The starting design is a helical minibinder of 94 residues, set against an archaeal NUDIX hydrolase.

Target sequence: MGRGVRNLRSQRIVSSGGVIFRTTNGEFEVALISRGKLWCLPKGLIEACETAEETALREIREETGLTGEILKKIGKIHYDFIKEKHFFKTVHFYLLKFIEGSIDDHDYEVDTVKWFPISDGLQILTYPNEKRILEKANKILSQEHLL

Starting binder sequence: SIEEALRELERLEEAVLEEFEKTELAKTQPELKEELLEIIREGRERALRRALEAGTEEALRRAFDAYRDMLLNFVFQFKEEVEEARRRRGGGGQ

Binder helix 4 lies across the target's strands, with L72, V75 and F76 against an aromatic patch formed by target Y79, F81 and F87. Helix 1 flanks the target loop from K83 to K85, while helix 3 reaches target R35, K37 and E109.

All structures and binding outcomes here are computed, and none has been tested experimentally. Each design is compared with the reference, the best design so far, and every substitution is in the binder.

## Design 1

With E8D/F76L/E84R, the binder's predicted hold on the target loosens greatly. D8 keeps the salt bridge to target K85, but the smaller L76 no longer reaches target D80. R84 turns a salt bridge with target R132 into a meeting of positive charges. Both changes could hurt, though neither is tested alone.

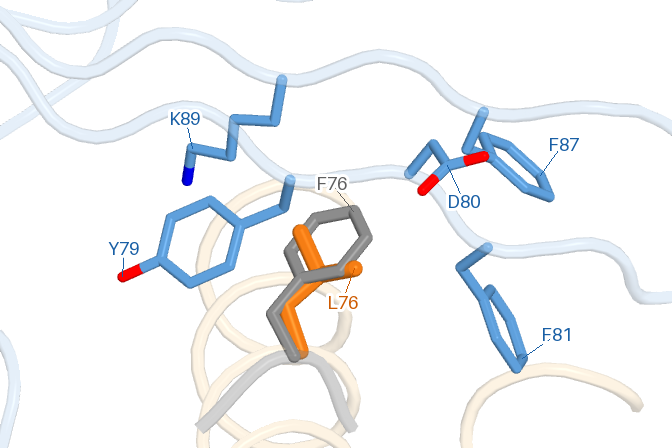
F76L beside target Y79, F81 and K89, with the old side chain gray, the new one orange and target residues blue, as in all close-ups. These views use one predicted model apiece and draw its polar contacts as dashes; the discussion ignores those that don't recur across predictions.

## Design 2

For the M70L variant, the modelled interface binds about as well as before. M70 in helix 4 has no steady target contact, whereas L70 rests against target R35. The added contact seems to be worth little, and the starting design remains the reference.

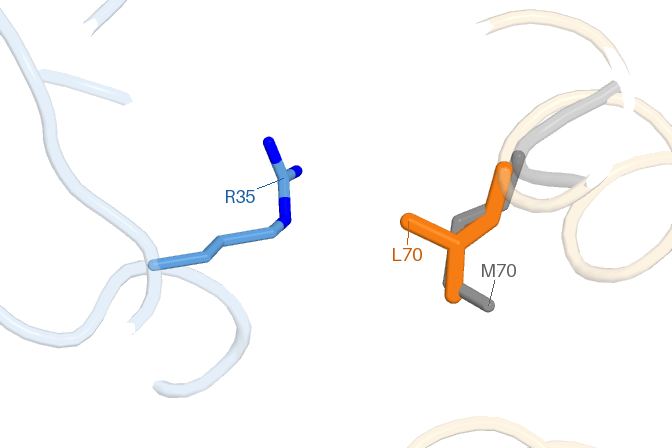
M70L beside target R35.

## Design 3

F76E is predicted to make the binder less potent at binding the target. F76 nestles among target Y79, D80, F81 and K89, but E76 makes no steady contact and the binder adopts a different pose. A charged carboxylate is probably a poor replacement for a ring on this largely aromatic surface.

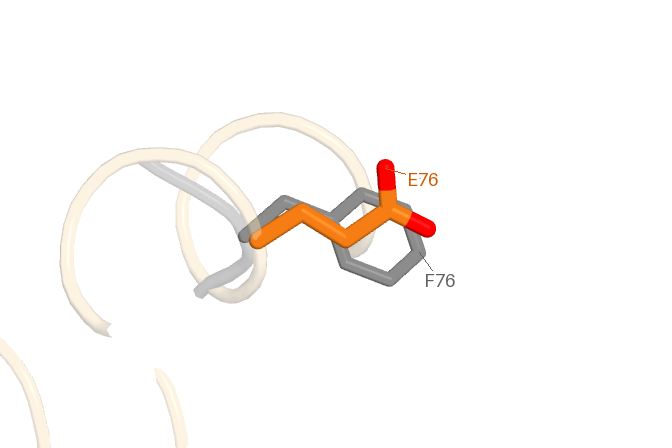
F76E, with the old binder laid onto the new pose and no target residue close enough to draw.

## Design 4

With K79F, the computed grip becomes much weaker. F79 in helix 4 retains the lysine's contact with target F81 and adds target D80. Meanwhile, binder A15 loses F81, and binder F76 trades D80 for target F87. The new ring may disturb neighbours that already fit well.

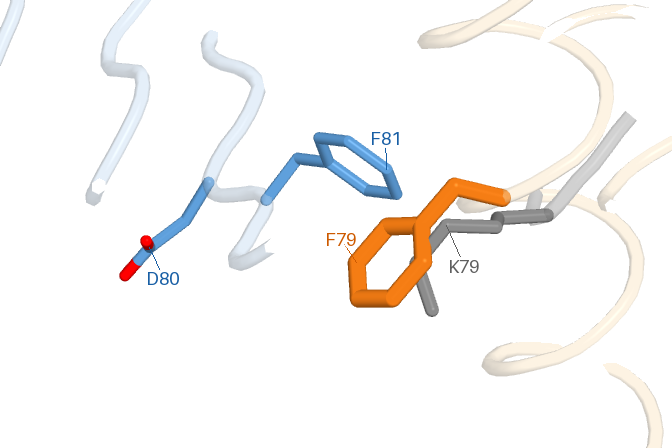
K79F beside target D80 and F81.

## Design 5

The E8Y variant is predicted to bind far worse. Y8 in helix 1 touches target E84, K85 and F87, but gives up the salt bridge to K85, and binder A15 leaves target F81. The extra surface apparently cannot make up for the lost charge pair and altered seating.

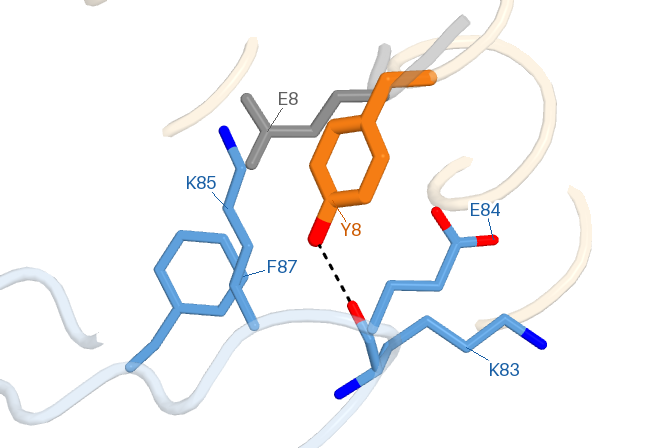
E8Y beside target E84, K85 and F87.

## Design 6

I39L/R68K/G93S is expected to lower binding potency. L39 still meets target R35, K68 preserves the hydrogen bond to target Q11, and position 93 stays clear of the target. Elsewhere, binder R46 loses target Y108 and binder Q77 no longer lies against target Y79. These losses may matter, but cannot be traced to one substitution.

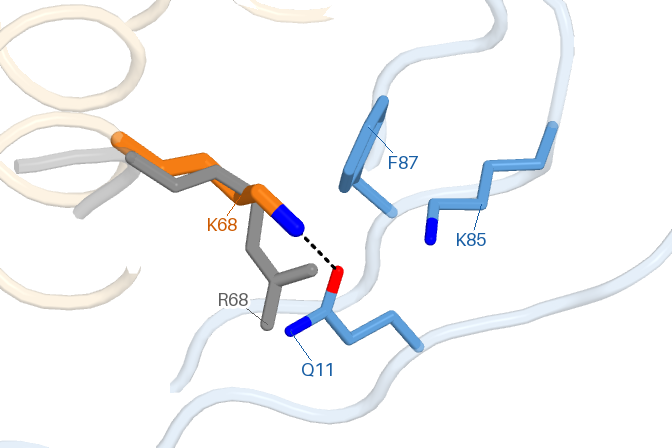
R68K near target Q11, K85 and F87.

## Design 7

With E8P, the predicted hold slackens. The salt bridge to target K85 disappears, and P8 makes no steady contact in its place. Proline may also strain helix 1. Like the tyrosine result, this suggests that the glutamate's charge is useful here.

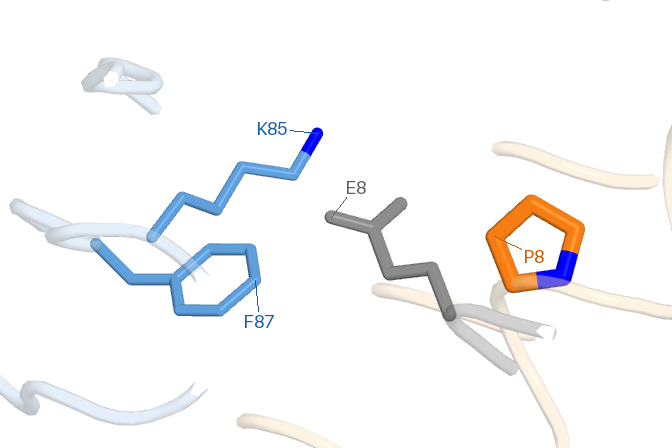
E8P near target K85 and F87.

## Design 8

For L12Q/L32I/R46Y, the modelled interface is far poorer. In the reference, L12 touches target F87, L32 touches target K37 and L38, and R46 lies against target Y108 and E109. The variant cannot be placed reliably on the target, so there are no new contacts to explain the decline.

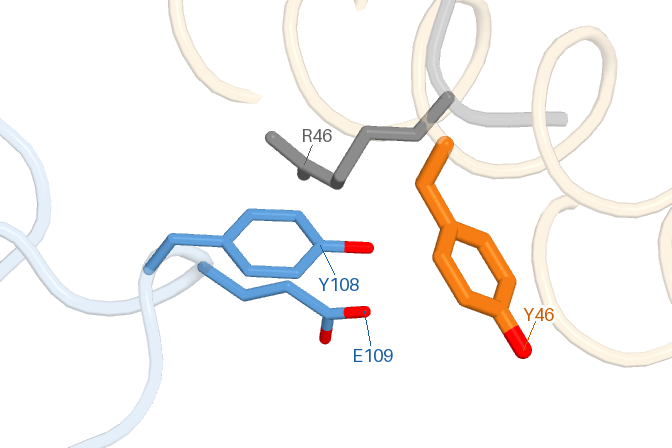
R46Y near target Y108 and E109, with the variant laid onto the earlier design's pose.

## Design 9

A66K is predicted to make the binder more potent. A66 in helix 4 only grazes target L45, while the longer lysine forms a salt bridge with target E109. The gain could come from that pairing or from a larger side chain settling the local structure. A66K is carried forward in the new reference.

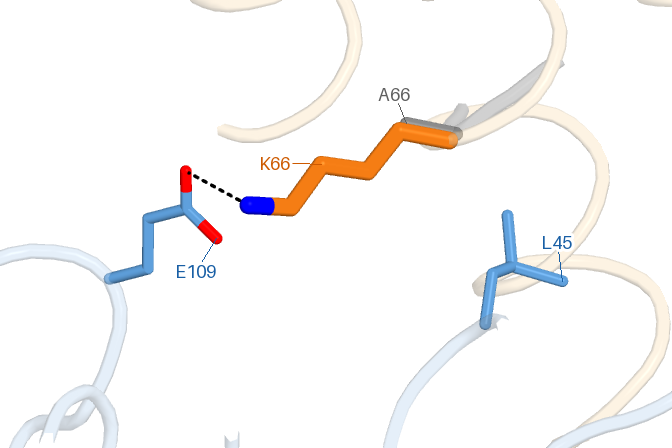
A66K near target L45 and E109.

## Design 10

With I39L/Q77H/G93S, the computed hold weakens. H77 lies against target Y127 and E130 but lacks the glutamine's hydrogen bonds to target Y79 and N129. Binder R68 also loses its bond to target Q11, while positions 39 and 93 behave as before. The lost bonds may contribute, although I39L and G93S also appeared in Design 6, so histidine need not be the cause.

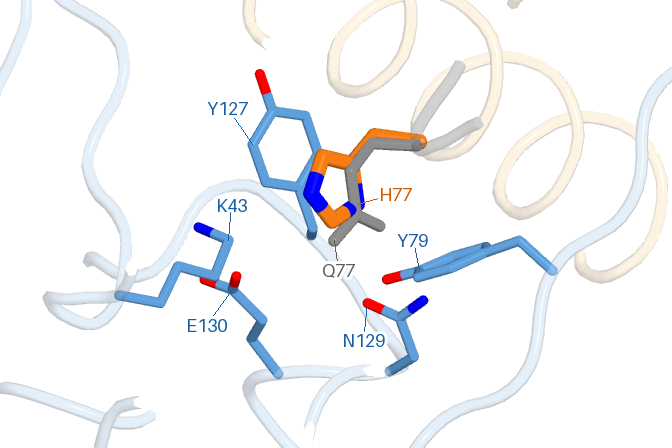
Q77H among target Y79, Y127, N129 and E130.

## Design 11

The V75I variant shows essentially no change in predicted binding. Both side chains sit against target F81 from helix 4. Isoleucine shares valine's branch next to the backbone, which may let it fit in the same way. The reference keeps valine.

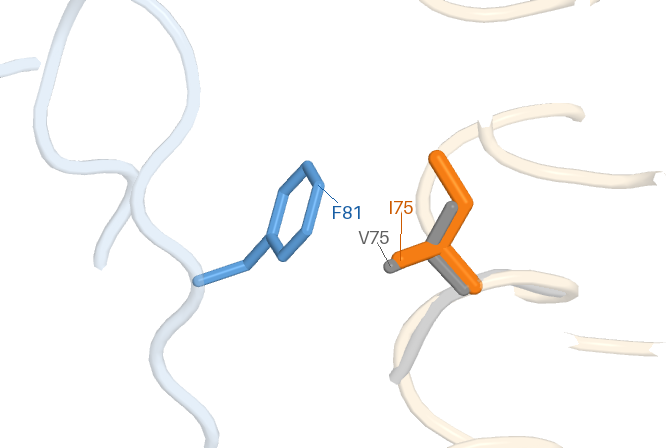
V75I beside target F81.

## Design 12

V75L is expected to reduce binding potency. L75 still touches target F81, but binder L12, A15 and F76 lose target F87, F81 and D80, respectively. New contacts with target R35 and Y108 appear elsewhere. Since isoleucine is tolerated, the likely problem is shape: leucine branches farther out and may displace its neighbours.

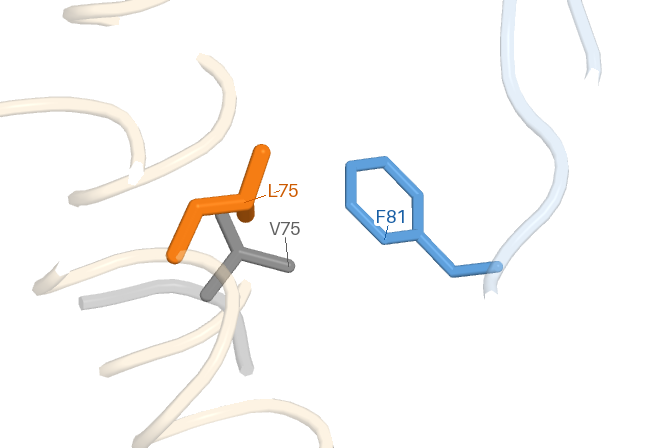
V75L beside target F81.

## Design 13

With E38R/Q77H/E81L, the predicted hold tightens. E81 in helix 4 has no steady contact, whereas L81 settles against target Y127 and P128, whose rings suit a nonpolar partner. Binder E80 gains contact with P128 and a hydrogen bond to target N129, though binder F74 loses target L38. H77 sits as in Design 10, and position 38 of the binder stays off the target.

L81 is a plausible source of the gain, but no variant isolates it. All three substitutions enter the reference.

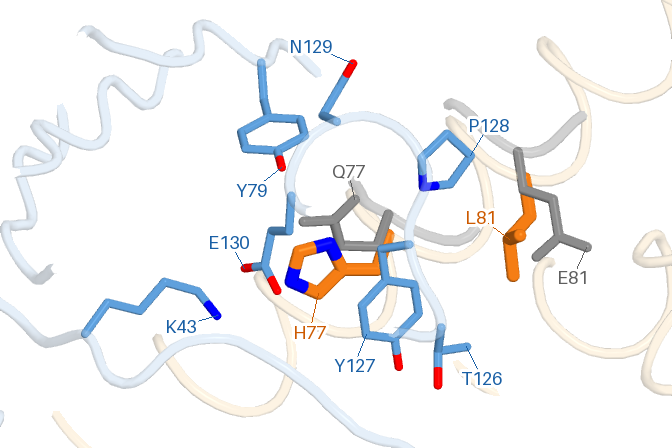
Q77H and E81L near target Y127, P128, N129 and E130.

## Design 14

For the E31W variant, modelled binding is much worse. W31 in helix 3 leans on target K37 and L38 but cannot keep the glutamate's salt bridge to K37. The pose shifts, and binder A15, L32 and I39 lose target F81, K37 and R35, respectively. Despite a new salt bridge from binder E19 to target K83, exchanging the charge for bulk seems to unseat the binder.

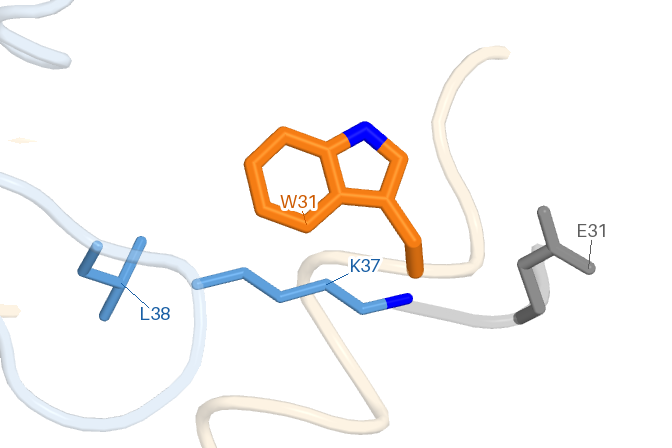
E31W beside target K37 and L38, with the old binder laid onto the new pose.

## Design 15

E31L/E35D/E80F is predicted to leave the binder less potent. L31 loses the salt bridge to target K37, while D35 keeps a hydrogen bond to that residue's backbone. F80 touches target Y79 and N129 but cannot supply the glutamate's hydrogen bonds to them. Losing these polar interactions probably outweighs gains elsewhere, including a salt bridge from binder K66 to target D107, though the individual effects are unknown.

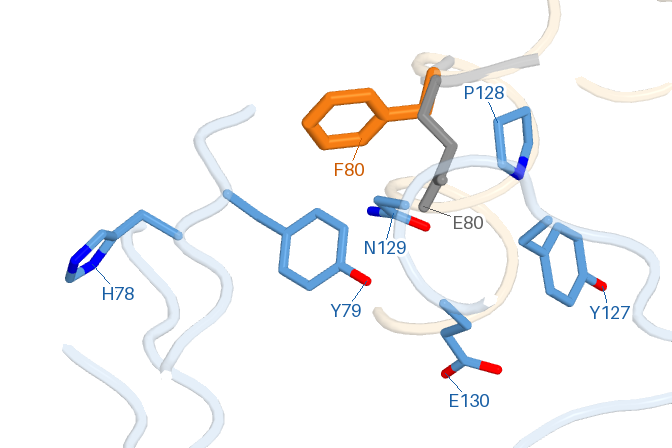
E80F among target Y79, Y127, P128 and N129.

## Design 16

With K66L, the computed hold is about the same. The salt bridge to target E109 is gone and L66 merely brushes target L45, while binder L32 regains target L38. The bridge therefore looks dispensable in this background, and the contacts do not fully explain lysine's earlier advantage over alanine. The reference keeps K66.

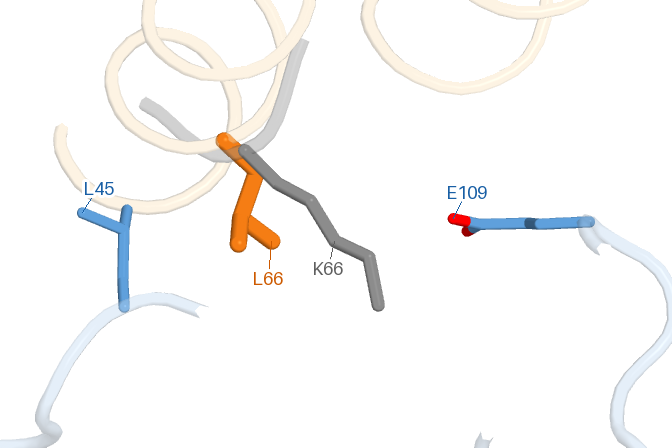
K66L near target L45 and E109.

## The final design

The best design is Design 13, which carries E38R/A66K/Q77H/E81L. Its interface is confidently modelled, and it is predicted to bind far better than the start.

Final binder sequence: SIEEALRELERLEEAVLEEFEKTELAKTQPELKEELLRIIREGRERALRRALEAGTEEALRRAFDKYRDMLLNFVFHFKELVEEARRRRGGGGQ

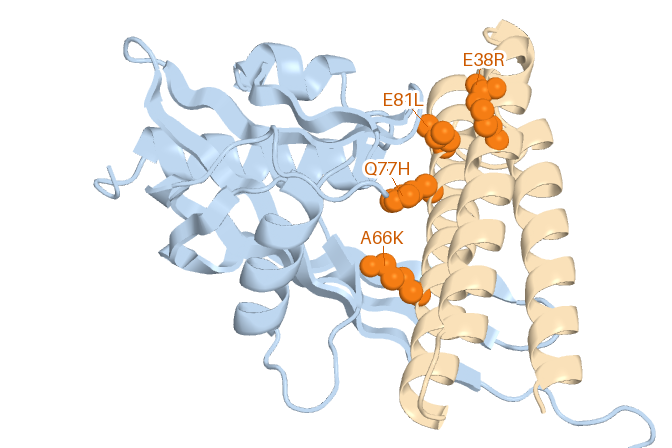
The final complex, with the target pale blue, the binder pale orange and the side chains that differ from the start as orange spheres.

## What this target wants

The predictions favor a closely fitted nonpolar surface against target Y79, F81 and F87. On the binder, this means an aromatic ring at 76 and valine or isoleucine at 75, supported by L12, A15 and L72. Lysine is preferred to phenylalanine at 79.

Around that patch, they favor acidic binder residues facing the target's positive charges: E8 with K85, E31 with K37 and, less certainly, E84 with R132. Near target Y127 to N129, the best model uses a hydrogen-bonding E80 and a nonpolar L81, the latter tested only alongside R38 and H77. Binder position 66 does better with lysine than alanine, though leucine serves about as well in the final background.

The predictions argue against an acid at 76, leucine at 75, proline at 8 and large rings at 8, 31 or 79. On this target, an added contact tends not to pay when it costs a charge pair or moves neighbouring side chains off the aromatic patch.